# Editing a nanobody against UPF0122 protein OKIT_0875

The target is UPF0122 protein OKIT_0875 from Oenococcus, or possibly one domain of it. The site considered here is a stretch of helices and connecting loops.

Target sequence: MKLAEKQLSTELLAFYGPLLSDKQQDGLQAFLIDDLSVSEIAENDEISRQAVFDQLKRALDSLQEFESKLHLRENYLARRKIETQLQEKFDPRLLTTLIDLEEK

Starting nanobody: QVQLQESGGGLVQAGGSLRLSCAASGFTVSSYDMGWYRQAPGKEREFVAWIYRSGRTVYADSVKGRFTISRDNAKNTVYLQMNSLKPEDTAVYYCARGRGYSYRSAAYWGQGTQVTVSS

Structure prediction before any mutation:
């Protein structure tokens, strides 16, 4: 997986992870965040490499489908761009509070 | 029944070292992914270190190079060696056991042990 694809998938996991099953979330954490290989996950979980690959692929496809329908990442990036411009032009105290709430 | 008992916390000067222990009962530590989280007052619990049952270790960026997780299967115990401690490391440290596949969602927690690092 290319670095850009891994970074995108990691961001989508942050937005949509709670909509995945626990097993899917755990697999993506190991693969995307902890940088375990498919072989390492397979050994750790005592399942075949093909089962790990299939699980990861389904989880990644689900993240992309959620974004295609909900646009949470796309909308977040658009809002942050505008918020950054406002921080440069206004007293930032209220805006900083808003940004902190959105990132929780 | 699953129980995790942390020990080894205390007051230590900045730059010092401390080793936390997590004695497990009701299961074999080598059969599960295990790790440590911490929680400072008024903050959310945060990940510190993890050891997969395969032996692969992972650390939060804030502790890499200073903390080491390990296990002793004969004693059924997991350790966190904390070196070069900073006041920012002050927190209650919790031992955790994973759900059997990976650490994303800890399934069991200990009662915690307080670590206080003075400047």

Every structure and outcome below is a computed prediction that no measurement has verified. Edits always refer to the binder, and each step is made on the best design so far, the incumbent. Numbering is sequential along each chain and follows no antibody scheme.

## Step 1

How does predicted binding shift, if at all, with Ser105Tyr? It hardly shifts, so the starting design stays the incumbent. That design has no reliable placement on the target, and the new tyrosine, in the binding loop CDR3, finds no lasting partner.

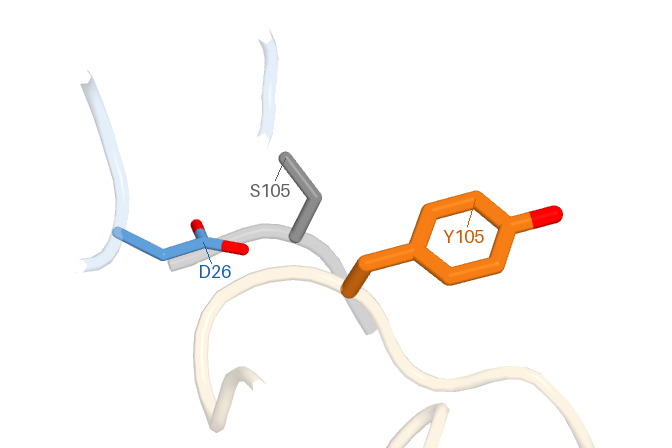
Ser105Tyr is shown with target Asp26, with the old side chain in gray, the new in orange and the target residue in blue. Each close-up shows one of several predicted models, with close polar atoms joined by dashes; only those that persist from model to model count as bonds in the text.

## Step 2

Assume Arg104Lys is introduced in CDR3. Is binding predicted to drop? Yes, and the arginine stays. Both residues are positively charged, and neither design settles into a dependable pose, so contacts cannot explain the difference.

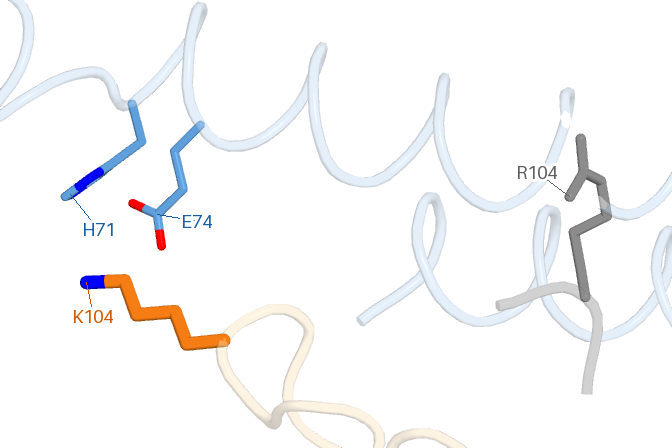
Arg104Lys is shown with target His71 and Glu74, the old binder laid onto the new pose.

## Step 3

After Tyr52Asn in CDR2, is the binder expected to attach better? No, it is expected to attach less well, and the tyrosine stays. A small amide replaces an aromatic ring, but with both placements uncertain, no particular contact can be blamed.

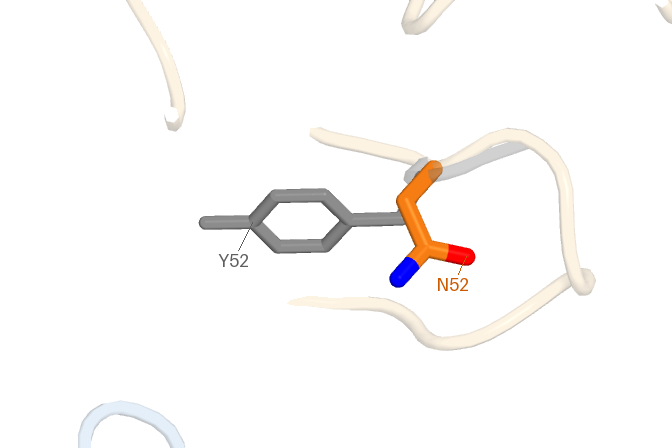
Tyr52Asn is shown with the old binder laid onto the new pose.

## Step 4

How does the Ser54Thr variant bind compared with the incumbent? It is predicted to bind more tightly and becomes the incumbent. A well-defined pose now appears, in which Thr54 of CDR2 rests against target Glu43 and Asn44 and hydrogen-bonds to the latter through its backbone. Threonine keeps serine's hydroxyl and adds a methyl group, which may improve packing or steady the loop.

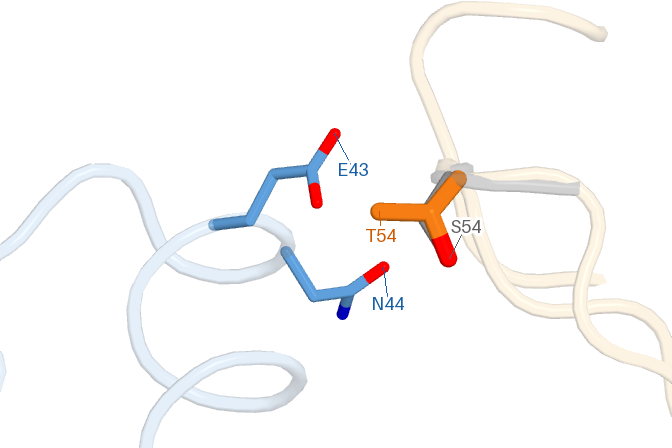
Ser54Thr is shown with target Glu43 and Asn44.

## Step 5

Does the Arg56Ser variant lose affinity? Yes, much predicted affinity is lost, and the edit is discarded. In CDR2, Arg56 forms a salt bridge with target Glu40, lies against Leu36 and hydrogen-bonds to the backbone of Asp34 and Asp35. Serine has neither the charge nor the reach, which probably explains why the pose becomes uncertain.

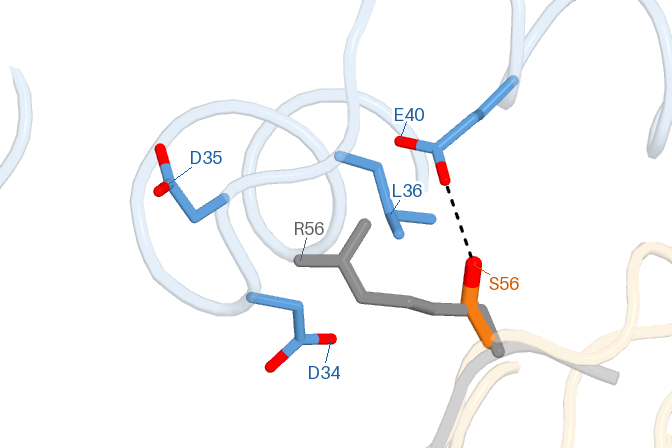
Arg56Ser is shown with target Asp34, Asp35, Leu36 and Glu40.

## Step 6

Which way, if any, does Tyr52Phe shift modelled binding? It shifts sharply downward, so the incumbent stands. The binder's tyrosine hydrogen-bonds to target Asp34 and packs against Asp34, Leu36 and Asn44, while the variant has no reliable pose. Only the hydroxyl is removed, which suggests that its hydrogen bond is an important anchor.

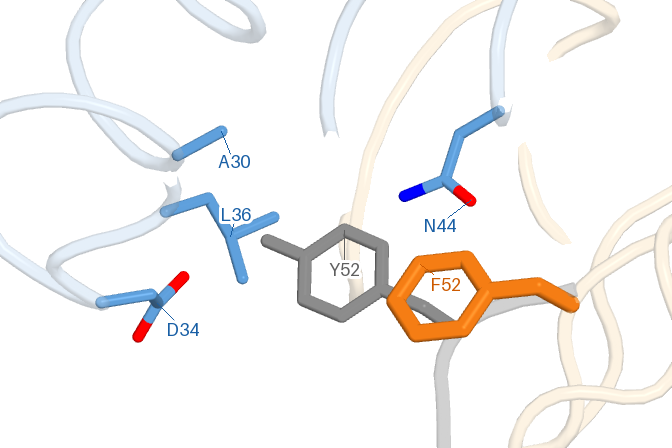
Tyr52Phe is shown with target Ala30, Asp34, Leu36 and Asn44.

## Step 7

Suppose Arg53Tyr is made in CDR2. Is binding predicted to drop? Yes, steeply, and the arginine is retained. It forms a salt bridge with target Glu46, shares backbone hydrogen bonds with Asn44 and packs against both. Tyrosine leaves the placement unresolved, plausibly because a neutral ring cannot replace the charge pairing.

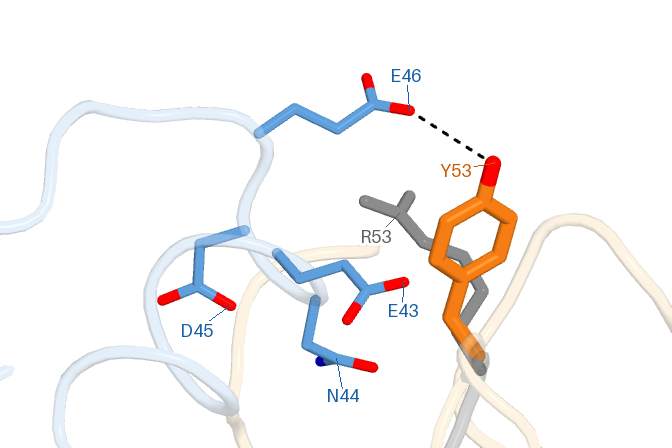
Arg53Tyr is shown with target Glu43, Asn44, Asp45 and Glu46.

## Step 8

Does the binder attach better after Gly100Lys in CDR3? No, it is predicted to attach less well, and the glycine stays. Neither residue holds a steady contact with the target, so the cause is unclear. The loop may need glycine's flexibility.

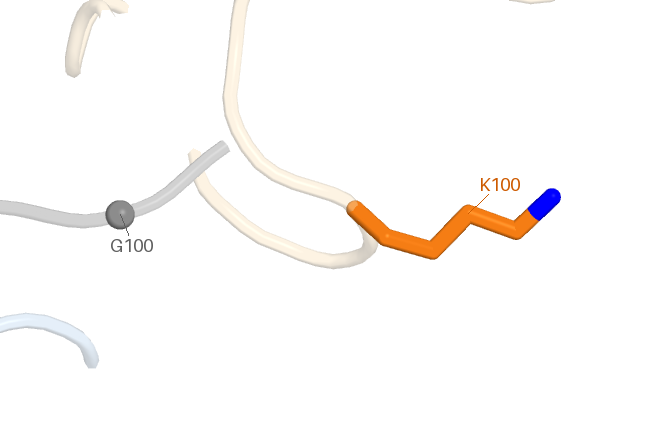
Gly100Lys is shown with the old binder laid onto the new pose.

## Step 9

How does a variant with both Tyr52His and Thr54Phe compare with the incumbent? It is computed to bind far more weakly and is set aside. The incumbent's Tyr52 bonds to target Asp34, and its Thr54 sits against target Glu43 and Asn44, whereas the variant finds no settled position. Histidine may be too short or phenylalanine too bulky, but the two effects cannot be separated.

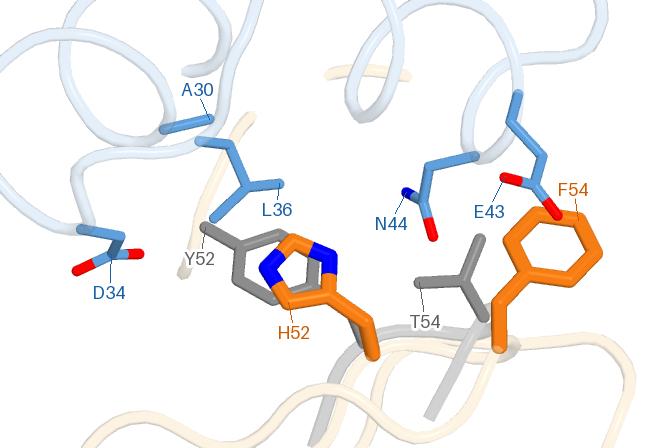
Tyr52His and Thr54Phe are laid onto the earlier pose, with target Ala30, Asp34, Leu36, Glu43 and Asn44.

## Step 10

Does the binder lose affinity with Asp33Val in CDR1 and Tyr103Pro in CDR3? No, it gains predicted affinity, and this variant becomes the incumbent. Binder Asp33 hydrogen-bonds to target Asn44, which valine only grazes. Binder Tyr103 has no stable contact, while proline brushes target Asp34.

The pose also moves. Binder Tyr101 gains a backbone hydrogen bond to target Asn44 and packing against Asp45, and binder Ser102 gains a hydrogen bond to target Asp26. Binder Thr54 loses its backbone bond to target Asn44. The benefit may come from this closer engagement of CDR3, though neither edit can be credited alone.

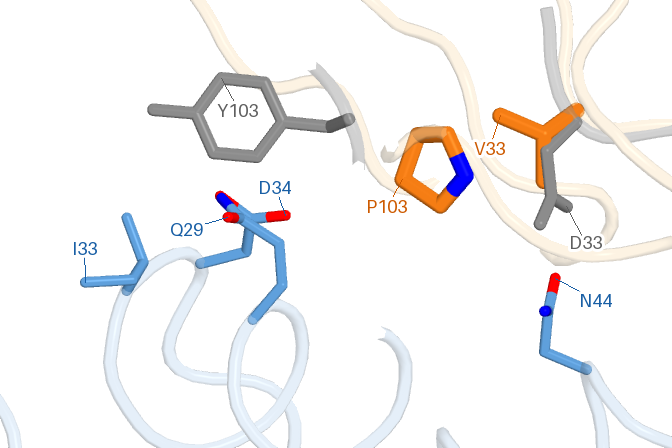
Asp33Val and Tyr103Pro are shown with target Gln29, Ile33, Asp34 and Asn44.

## Step 11

How does predicted binding shift, if at all, with Val33Gly? It shifts strongly upward, and the edit joins the incumbent. Valine's light touch on target Asn44 disappears, and glycine makes no lasting contact.

The gains lie in CDR2. Binder Arg53 now hydrogen-bonds to the backbone of target Glu43, and binder Thr54 bonds to target Asn44 through both backbone and side chain. In exchange, binder Tyr101 loses its backbone bond to target Asn44, and binder Arg104 its salt bridge with target Asp26. Removing the side chain may give CDR2 room to seat more closely.

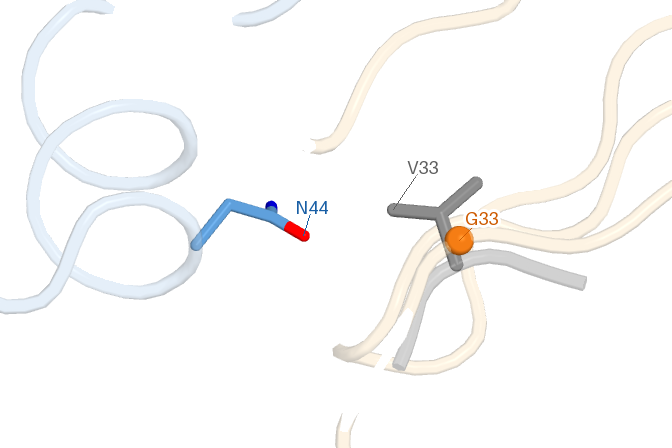
Val33Gly is shown with target Asn44.

## Step 12

Assume Thr54Tyr and Pro103Gln are introduced together. Is binding predicted to drop? Yes, by a wide margin, and neither is kept. Binder Thr54 bonds to target Asn44, and binder Pro103 skims target Gln29 and Asp34, but the variant cannot be placed reliably. The ring may crowd the interface, or losing proline may loosen CDR3.

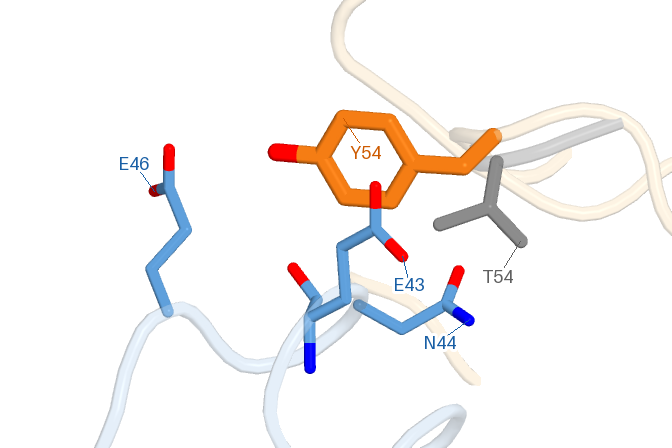
Thr54Tyr is laid onto the earlier pose, with target Glu43, Asn44 and Glu46.

## Step 13

After Ser102Asp in CDR3, is attachment expected to improve? No, it is expected to be much poorer, and the serine stays. It hydrogen-bonds to target Asp26 through backbone and side chain, and packs against Asp26 and Gln29. Aspartate would put one negative charge beside another, a likely reason the variant lacks a clear pose.

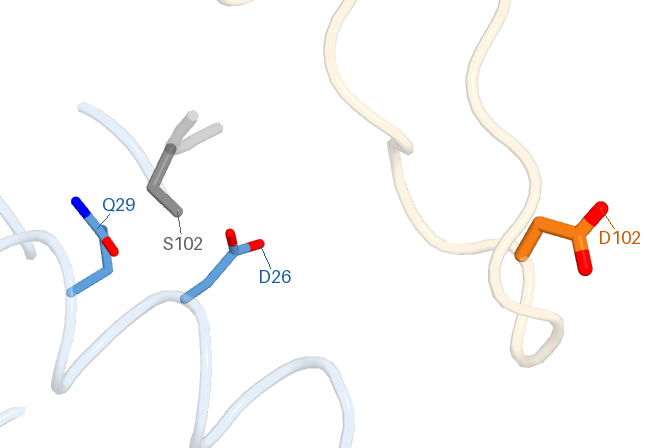
Ser102Asp is laid onto the earlier pose, with target Asp26 and Gln29.

## Step 14

How does the Tyr52Arg variant bind relative to the incumbent? It is modelled as binding much more weakly and is discarded. The tyrosine now lies against target Ala30, Asp34, Leu36 and Asn44, still bonding to Asp34. Arginine could in principle pair with that aspartate, yet no dependable pose results, suggesting that ring shape matters more here than charge.

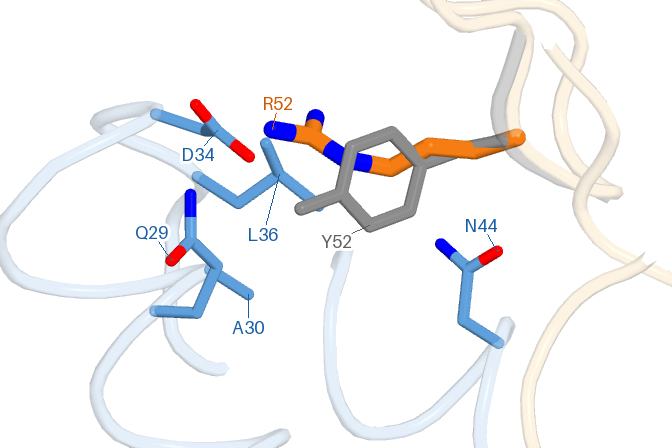
Tyr52Arg is laid onto the earlier pose, with target Gln29, Ala30, Asp34, Leu36 and Asn44.

## Step 15

Does the Tyr52Ser variant lose affinity? Yes, the predicted loss is large, so the incumbent stands. The pose again becomes uncertain. Serine offers a hydroxyl, but is probably too short to reach target Asp34 or cover Ala30 and Leu36 as tyrosine does.

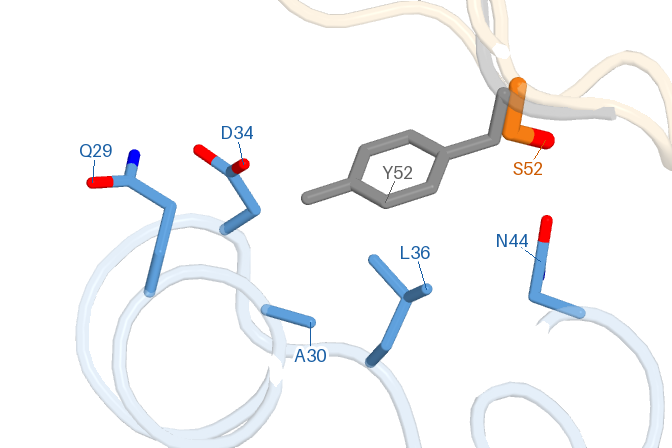
Tyr52Ser is laid onto the earlier pose, with target Gln29, Ala30, Asp34, Leu36 and Asn44.

## Step 16

Which way, if any, does Ser102Gln shift computed binding? It shifts far downward, and the serine is retained. Glutamine still touches target Asp26 but loses serine's hydrogen bonds to it and the packing against Gln29.

The pose moves, adding a backbone bond from binder Tyr101 to target Asn44, packing of binder Pro103 against target Asp26, and a salt bridge from binder Arg104 to target Asp34. However, target Asn44 loses its packing with binder Tyr52 and its hydrogen bonds with binder Thr54. The longer side chain seems to disturb CDR2's fit from a distance.

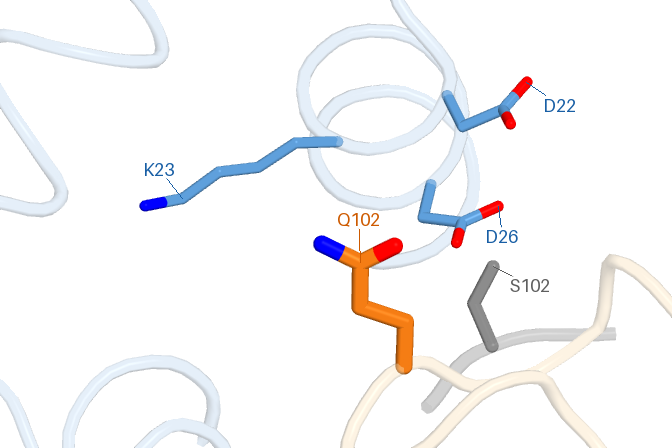
Ser102Gln is shown with target Asp22, Lys23 and Asp26, the old binder laid onto the new pose.

## Step 17

Suppose Thr54Asn is made. Is binding predicted to drop? No, it is predicted to stay about level, and the incumbent remains. Asparagine keeps the bonds to target Asn44 and hydrogen-bonds to Glu43, while binder Arg53 loses its bond to that glutamate's backbone. These changes may roughly cancel.

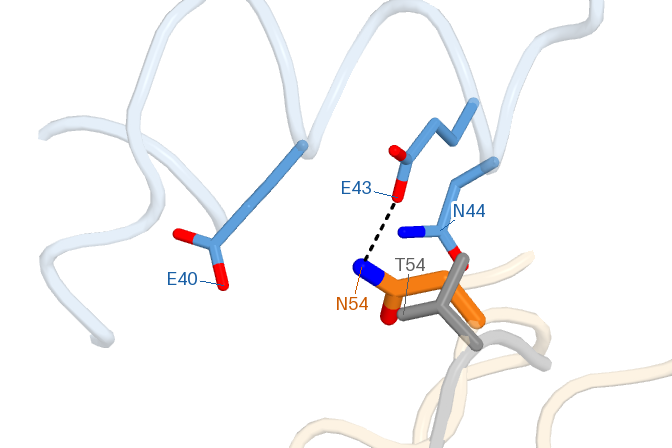
Thr54Asn is shown with target Glu40, Glu43 and Asn44.

## What the target wants

The best design carries Asp33Gly, Ser54Thr and Tyr103Pro. It has a confidently modelled interface and is predicted to bind far better than the start.

Final sequence: QVQLQESGGGLVQAGGSLRLSCAASGFTVSSYGMGWYRQAPGKEREFVAWIYRTGRTVYADSVKGRFTISRDNAKNTVYLQMNSLKPEDTAVYYCARGRGYSPRSAAYWGQGTQVTVSS

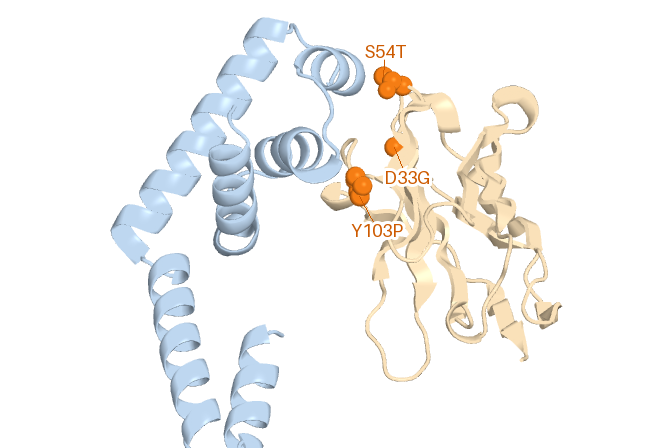
The final complex shows the target in pale blue and the binder in pale orange, with side chains that differ from the start as orange spheres.

On this acidic site, the predictions favor a CDR2 with arginines at 53 and 56, paired with target Glu46 and Glu40 respectively. Binder position 52 appears to need both tyrosine's ring and its hydroxyl, which bonds to target Asp34, a residue that binder Val58 also packs against. Binder position 54 suits a compact polar residue, threonine or asparagine, facing target Glu43 and Asn44.

In CDR3, the predictions favor a small, neutral serine at 102, bonded to target Asp26. Binder Tyr101 packs against target Asp26, Ile41, Asn44 and Asp45, and binder Arg104 pairs with target Asp22. Glycine is favored at binder positions 33 and 100 despite making no steady contact, while the separate value of binder Pro103 is untested.

The predictions argue against removing the CDR2 arginines, replacing Tyr52, or putting an acidic or longer side chain at 102. Aromatic residues at 54 also look unpromising, though they appear only alongside other edits.